# A minibinder against an SDR family oxidoreductase

An isoleucine on one of the target's strands lay at the heart of this site, touched by both a helix and a strand of the starting minibinder. The target was an SDR family NAD(P)-dependent oxidoreductase from Candidatus Poseidoniales. Structures and mutation effects alike were computed, and none was measured.

Target sequence: MAKPVVFITGGGRRIGAAISAMLMDEGYFVLIHVRNSVEEAQSIIDAHSSANDGEISGDIIRADLLSADISELVVTIQNHTKVIEYGGLFGLINNASVYQPISFDELTFEEFKKNFTIHVEVPFLLTKGLYEQLKAKSGSVIGLVDTSPRPSREKDLTHYTASKNALRQMMVNLAGDPHPTLG

Starting binder: MTEEEKQERKIELLAKAIVLLIKNPEKLAKDIIDDYVIAGGDIFVIDPESVDAEELLEEVLKKIEE

Backbone model:
Amino acid sequence: MAKPVVFITGGGRRIGAAISAMLMDEGYFVLIHVRNSVEEAQSIIDAHSSANDGEISGDIIRADLLSADISELVVTIQNHTKVIEYGGLFGLINNASVYQPISFDELTFEEFKKNFTIHVEVPFLLTKGLYEQLKAKSGSVIGLVDTSPRPSREKDLTHYTASKNALRQMMVNLAGDPHPTLG
Amino acid sequence: MTEEEKQERKIELLAKAIVLLIKNPEKLAKDIIDDYVIAGGDIFVIDPESVDAEELLEEVLKKIEE
Repeated sequence: MAKPVVFITGGGRRIGAAISAMLMDEGYFVLIHVRNSVEEAQSIIDAHSSANDGEISGDIIRADLLSADISELVVTIQNHTKVIEYGGLFGLINNASVYQPISFDELTFEEFKKNFTIHVEVPFLLTKGLYEQLKAKSGSVIGLVDTSPRPSREKDLTHYTASKNALRQMMVNLAGDPHPTLG
Repeated sequence: MTEEEKQERKIELLAKAIVLLIKNPEKLAKDIIDDYVIAGGDIFVIDPESVDAEELLEEVLKKIEE
């Protein structure tokens, strides 16, 4: 039987790495997106393989989400051997994030836009572009946000907190009680 | 526990909760609706900075066992 496939952005470090490793241990094939953390992602794949008789349960997809053509990334995932063998995608985890405090005096619109690219545009384009693969397997989309439930002013984080709140609201709206909006 | 150890444990618990959500979307869909985890079938929103990782994992495990 083909393993269910999960695609995770930023899956080579911190919580992304933990998710990737645990998914492999649970019998999933994990497509691990990284920007530069190729060695970390490979070590996750190798560690699982060593513990499981040489089984390969992941593959690395390298892309700089700030400059990549996301439609090409979608095609790469759609044409991945393991996605074709499984017949779709069981999960999409929008975990990739950027975090760089910048004072408002120095914050440019270019830096402001980069946060919206990573946290909002990319998750939207991946969810929409992989819709048919997700629908075919009743797959799940997870968004990892960072919004405090209490109102607060965050010094030097205007771009970051605004974009993470936008991600949250977008995902909430996509998640509304009509599951059929993805299926 | 040191602050580094607390952060590592939080990451582990959150990752486990997320993996369990992926594995069991239908069991969780109706019963977890809040600002931290919104289960509407195939789509989940998780706020790891605002959620108590131990409480989230405990709730997810209870729902799976029902």

The binder's first helix lay across the target's Ile15, Ala18, Ile19, Met22 and Leu23 and reached that central isoleucine, Ile142. Its second strand made backbone hydrogen bonds to the target's Val141, Gly143 and Val145. Each candidate carried mutations in the binder and was compared with the running best, initially the starting design.

## Isoleucine 38 to methionine, glutamate 49 to alanine

This pair left predicted affinity about the same and was not kept. Met38 rested on the target's Val172, as isoleucine had. Ala49 removed a negative charge beside the target's Asp146 but also most of the contact there, so the effects may have cancelled.

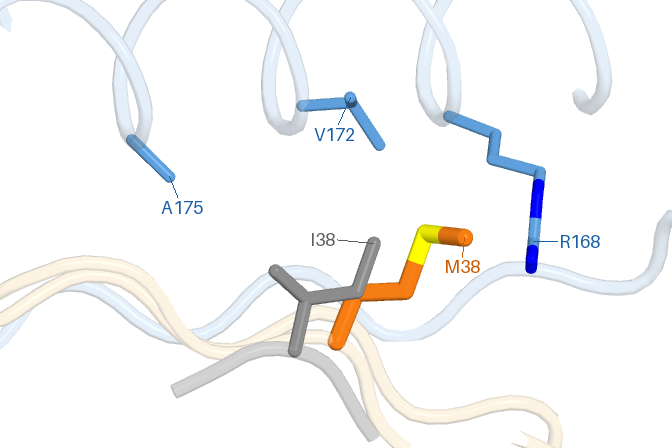
Isoleucine 38 to methionine near Arg168, Val172 and Ala175, with the old side chain gray, the new one orange and target residues blue. The close-ups each come from a single predicted structure, whose polar contacts are dashed; the text follows the consensus of the predictions, so the two can differ.

## Isoleucine 22 to tyrosine

Tyrosine here meant weaker predicted binding. Ile22 had nestled among the target's Phe90, Ile93 and Ile142, whereas the mutant could not be placed reliably. A large ring with a hydroxyl probably suited this greasy pocket poorly.

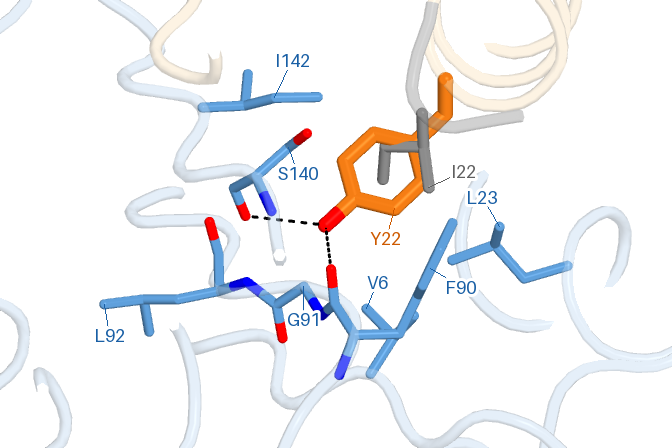
Isoleucine 22 to tyrosine, with the target's Leu23, Phe90 and Ile142.

## Alanine 15 to valine

Incorporating valine was predicted to reduce affinity. It met the same target residues as alanine, Ala18, Ile19 and Met22, but the binder's Ile11 lost the target's Ile15 while its Val19 gained Met22 and Glu26. The extra bulk seems to have nudged the helix out of position.

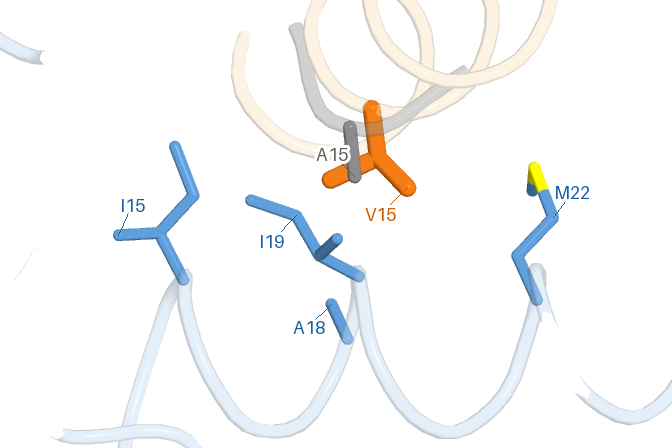
Alanine 15 to valine, with the target's Ala18, Ile19 and Met22.

## Alanine 15 to valine, serine 50 to glycine

Against the target, this candidate showed a computed loss in affinity. The helix contacts shifted as with valine alone. Gly50 gave up serine's light touch on the target's Thr147 to Pro149, and the binder's Glu49 left Asp146. Valine could have accounted for the loss by itself.

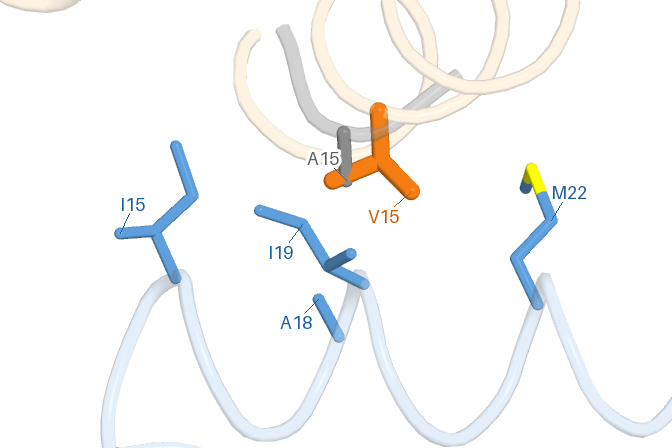
Alanine 15 to valine from the double mutant, with the target's Ala18, Ile19 and Met22.

## Alanine 15 to glutamine

The prediction for glutamine was far worse binding, with no trustworthy arrangement of the complex. Alanine's methyl had fitted against the target's Ala18, Ile19 and Met22, where a long polar side chain presumably found neither room nor hydrogen-bond partners.

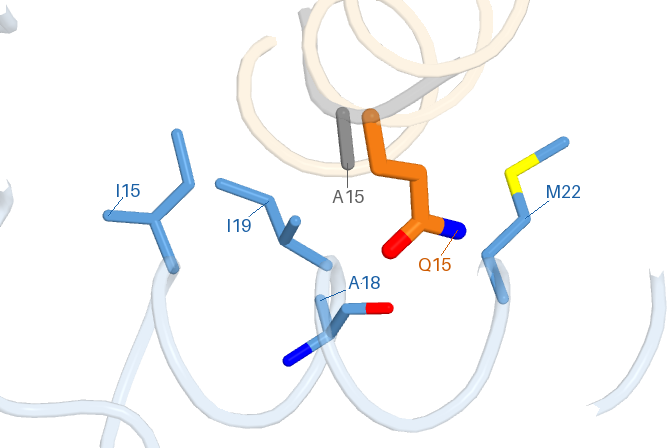
Alanine 15 to glutamine, with the target's Ala18, Ile19 and Met22.

## Aspartate 42 to asparagine

Introducing asparagine was predicted to boost affinity, and this candidate became the running best. Asp42 had lain against the target's Gly139 and Ser140. Asn42 kept Ser140 and the backbone pairing with Val141, and added a hydrogen bond to the backbone of Ser138. An amide can donate to a carbonyl where a carboxylate cannot, which may explain the gain. Further along, the binder's Ser50 bonded to the target's Ser148, and Glu49's charge moved away from Asp146.

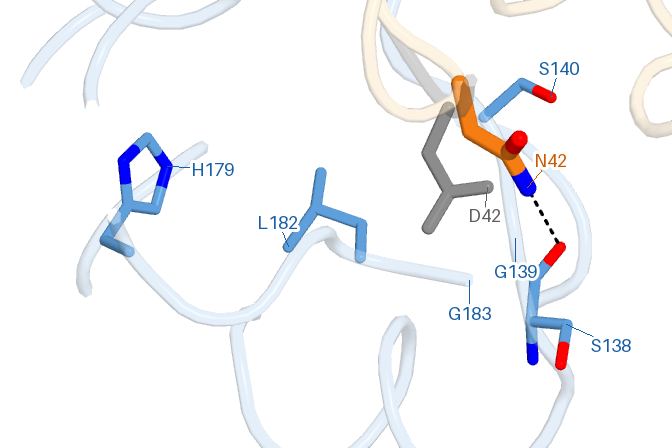
Aspartate 42 to asparagine, with the target's Ser138, Gly139 and Ser140.

## Valine 19 to isoleucine, isoleucine 46 to asparagine

Together these brought a large loss in predicted affinity, and the binder's placement became uncertain. Val19 had touched the target's Met22 and Leu23, while Ile46 had paired with Gly143 and Val145 and covered Leu144. Asparagine is polar and a poor strand former, making it the likelier cause, but neither mutation was tested alone.

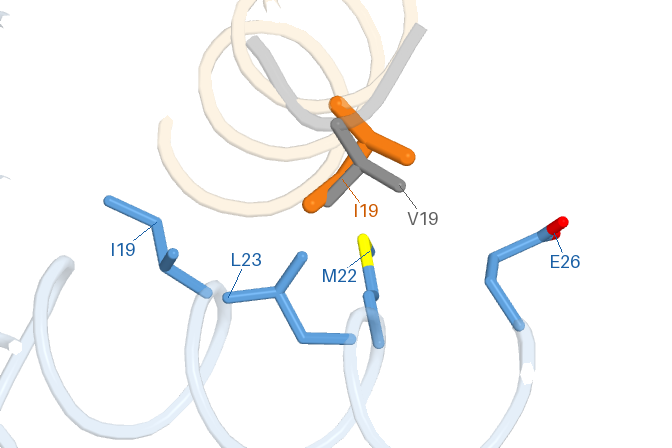
Valine 19 to isoleucine, with the target's Ile19, Met22, Leu23 and Glu26.

## Leucine 21 to phenylalanine

Phenylalanine gave better predicted binding and joined Asn42 in the running best. Leucine had made no consistent target contact, and the ring only grazed the target's Ile142. The binder's Ile18 picked up the target's Leu144 and its Ile22 picked up Leu23, although the Ser50 hydrogen bond went and Glu49 again neared Asp146. The benefit may have been indirect, through better seating of the helix.

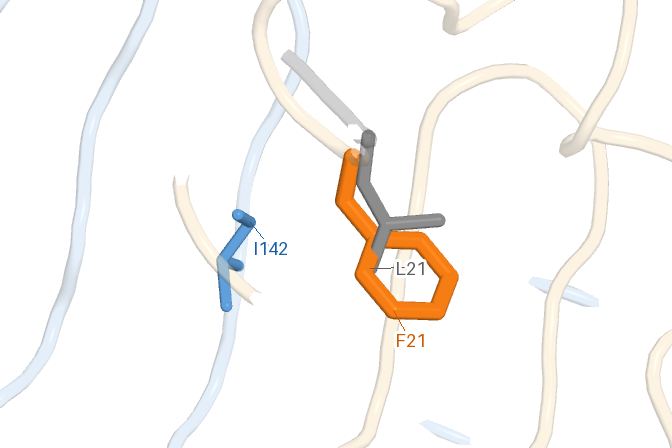
Leucine 21 to phenylalanine, with the target's Ile142.

## Glutamate 12 to glutamine, isoleucine 43 to leucine

Incorporating both was predicted to lower affinity. Gln12 leaned on the target's Met22 more than glutamate had. Leu43 kept isoleucine's contacts with the target's Val141, Leu174, Ala175 and Leu182 but lost Met171. A beta-branched residue may suit this strand better, though the two effects were not separated.

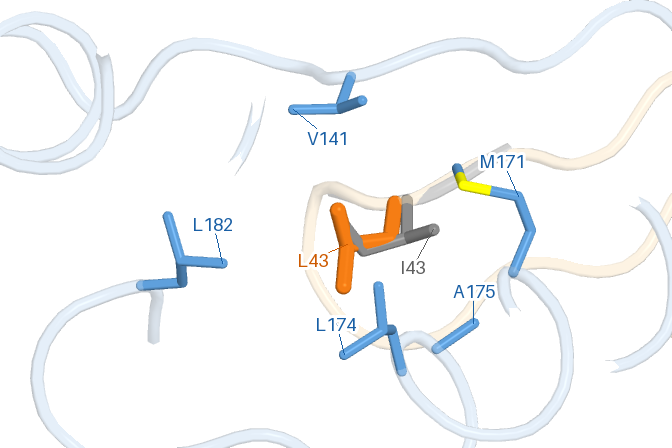
Isoleucine 43 to leucine, with the target's Val141, Met171, Leu174, Ala175 and Leu182.

## Asparagine 24 to tyrosine, valine 45 to isoleucine

This candidate showed a computed gain in affinity, and both mutations entered the running best. Position 24 had no lasting target contact before or after. Ile45 kept valine's contacts with the target's Val145, Met171 and Val172 but dropped Arg168, and the binder's Lys23 stopped packing against Glu26 and Tyr28. One more carbon might have filled the hydrophobic patch better, but neither mutation could be credited alone.

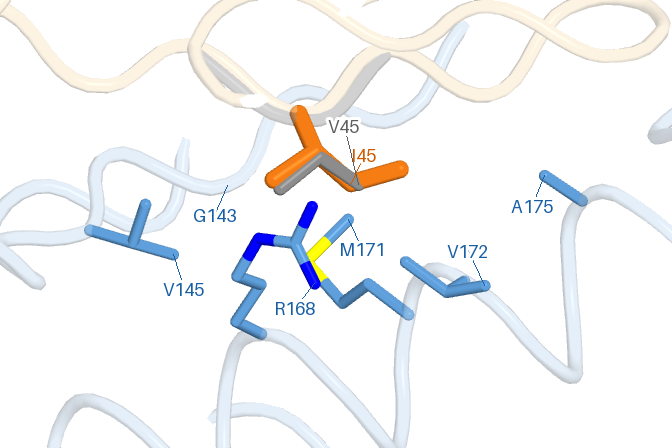
Valine 45 to isoleucine, with the target's Val145, Arg168, Met171 and Val172.

## Glycine 41 to aspartate

Aspartate made essentially no difference to predicted binding and was not kept. Glycine had brushed the target's Gly183, and Asp41 rested on Pro178 instead, a peripheral contact that apparently mattered little.

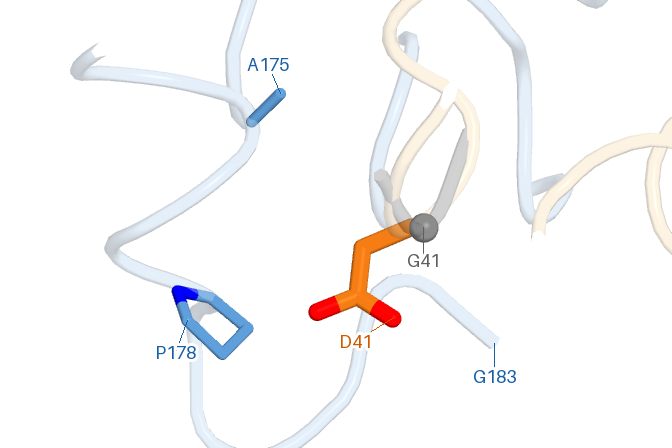
Glycine 41 to aspartate, with the target's Ala175, Pro178 and Gly183.

## Phenylalanine 21 to tryptophan

Putting tryptophan here was predicted to weaken binding. It pressed on the target's Ile142, which phenylalanine had only skimmed, and the binder's Ile43 and Ile46 gained the target's Met171 and Leu144. These contacts did not explain the loss; perhaps the indole was too large to sit comfortably.

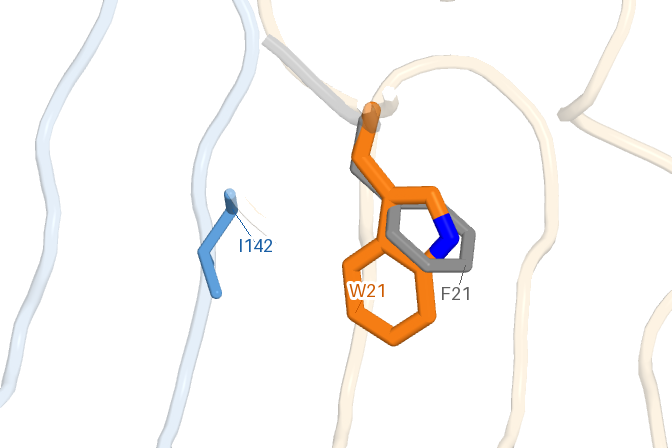
Phenylalanine 21 to tryptophan, with the target's Ile142.

## Isoleucine 45 to phenylalanine

Phenylalanine at this position cost predicted affinity. It retained the target's Val145, Met171 and Val172 and reached Arg168, while the binder's Val19 lost the target's Ile19. The ring may have been too bulky for the space beside the paired strands.

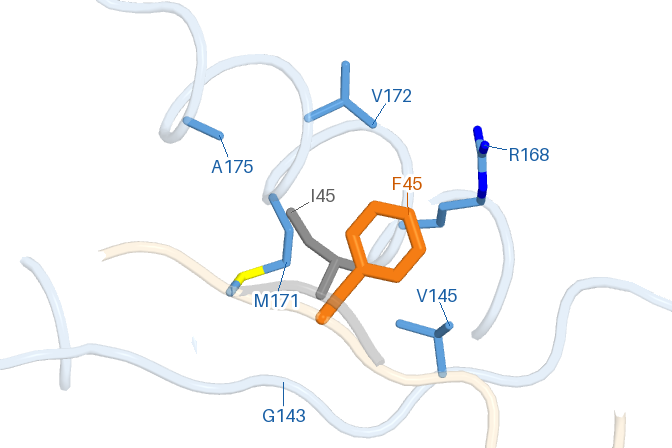
Isoleucine 45 to phenylalanine, with the target's Val145, Arg168, Met171 and Val172.

## Isoleucine 45 to glutamine

For glutamine, the prediction was worse binding. It kept the target's Val145 and Met171 but traded Val172 for Arg168, and the binder's Asn42 lost the target's Leu182. A flexible polar side chain was probably a poor substitute for a compact hydrophobic one.

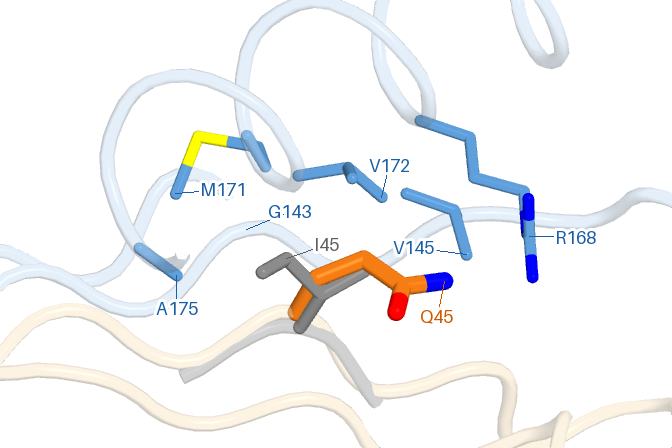
Isoleucine 45 to glutamine, with the target's Val145, Arg168, Met171 and Val172.

## Lysine 23 to isoleucine

Incorporating isoleucine was predicted to leave affinity about level, so lysine stayed. The salt bridge to the target's Glu26 gave way to packing against Glu26 and Tyr28. Either the bridge contributed little or the packing compensated.

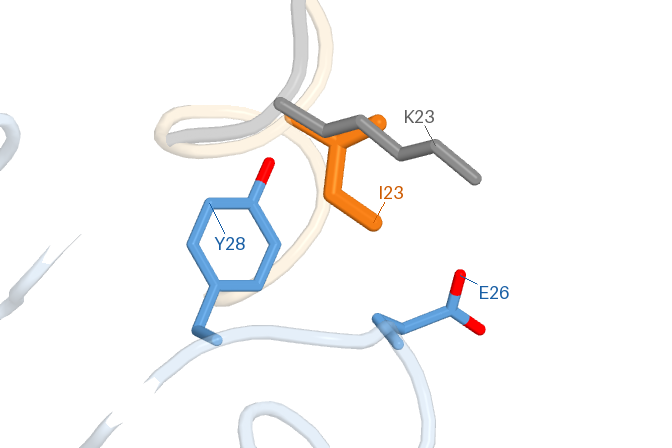
Lysine 23 to isoleucine, with the target's Glu26 and Tyr28.

## Glutamate 12 to tryptophan

This candidate showed no real change in computed affinity and was set aside. Tryptophan lay on the target's Met22, which glutamate had scarcely reached, but covering more of this edge brought no evident benefit.

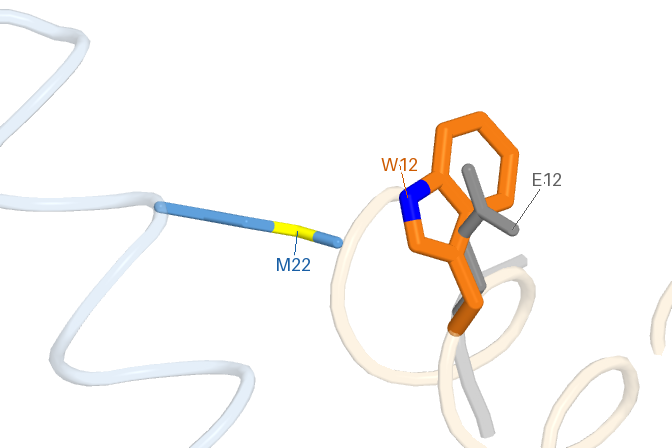
Glutamate 12 to tryptophan, with the target's Met22.

## Isoleucine 11 to tyrosine, asparagine 42 to threonine

The pair gave weaker predicted binding. Tyr11 kept isoleucine's contact with the target's Ile15 and added a hydrogen bond to Arg14. Thr42 still paired with the target's Val141, but bonded to the backbone of Gly139 instead of Ser138 and lost Leu182. Giving up asparagine's reach was a plausible cause, though tyrosine could also have contributed.

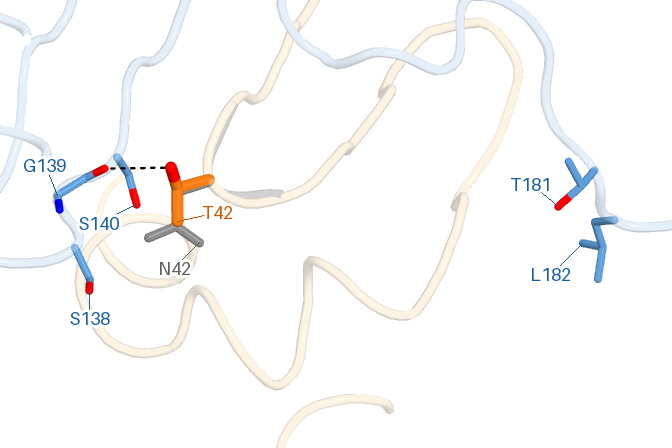
Asparagine 42 to threonine, with the target's Ser138, Gly139, Ser140 and Leu182.

## What this target wants from a binder

The best design carried Phe21, Tyr24, Asn42 and Ile45. Its interface was modelled with confidence, and its predicted binding was far better than the starting design's.

Final binder: MTEEEKQERKIELLAKAIVLFIKYPEKLAKDIIDDYVIAGGNIFIIDPESVDAEELLEEVLKKIEE

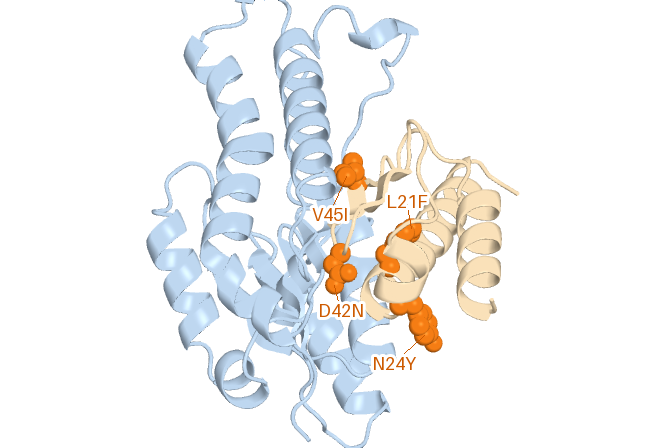
The final complex, with the target pale blue, the binder pale orange and side chains that differ from the start as orange spheres.

The predictions favored a binder that paired with the target's strand through positions 42, 44 and 46, contacting Val141, Gly143 and Val145. Asparagine was preferred at 42, within reach of the target's Ser138 backbone. The best design kept hydrophobic residues from 43 to 46, with Phe44 over the target's Ile142. At 45, facing the target's Val145, Met171 and Val172, isoleucine outdid both an aromatic ring and a polar amide.

On the binder's helix, the predictions favored alanine at 15, isoleucine at 22 in the pocket by the target's Phe90, and phenylalanine over leucine or tryptophan at 21. Binder positions 12, 23 and 41 tolerated the single mutations tried. What the predictions argued against was excess bulk at 15, 21, 22 and 45 and polar groups in the hydrophobic patches; added contacts alone did not reliably improve a design.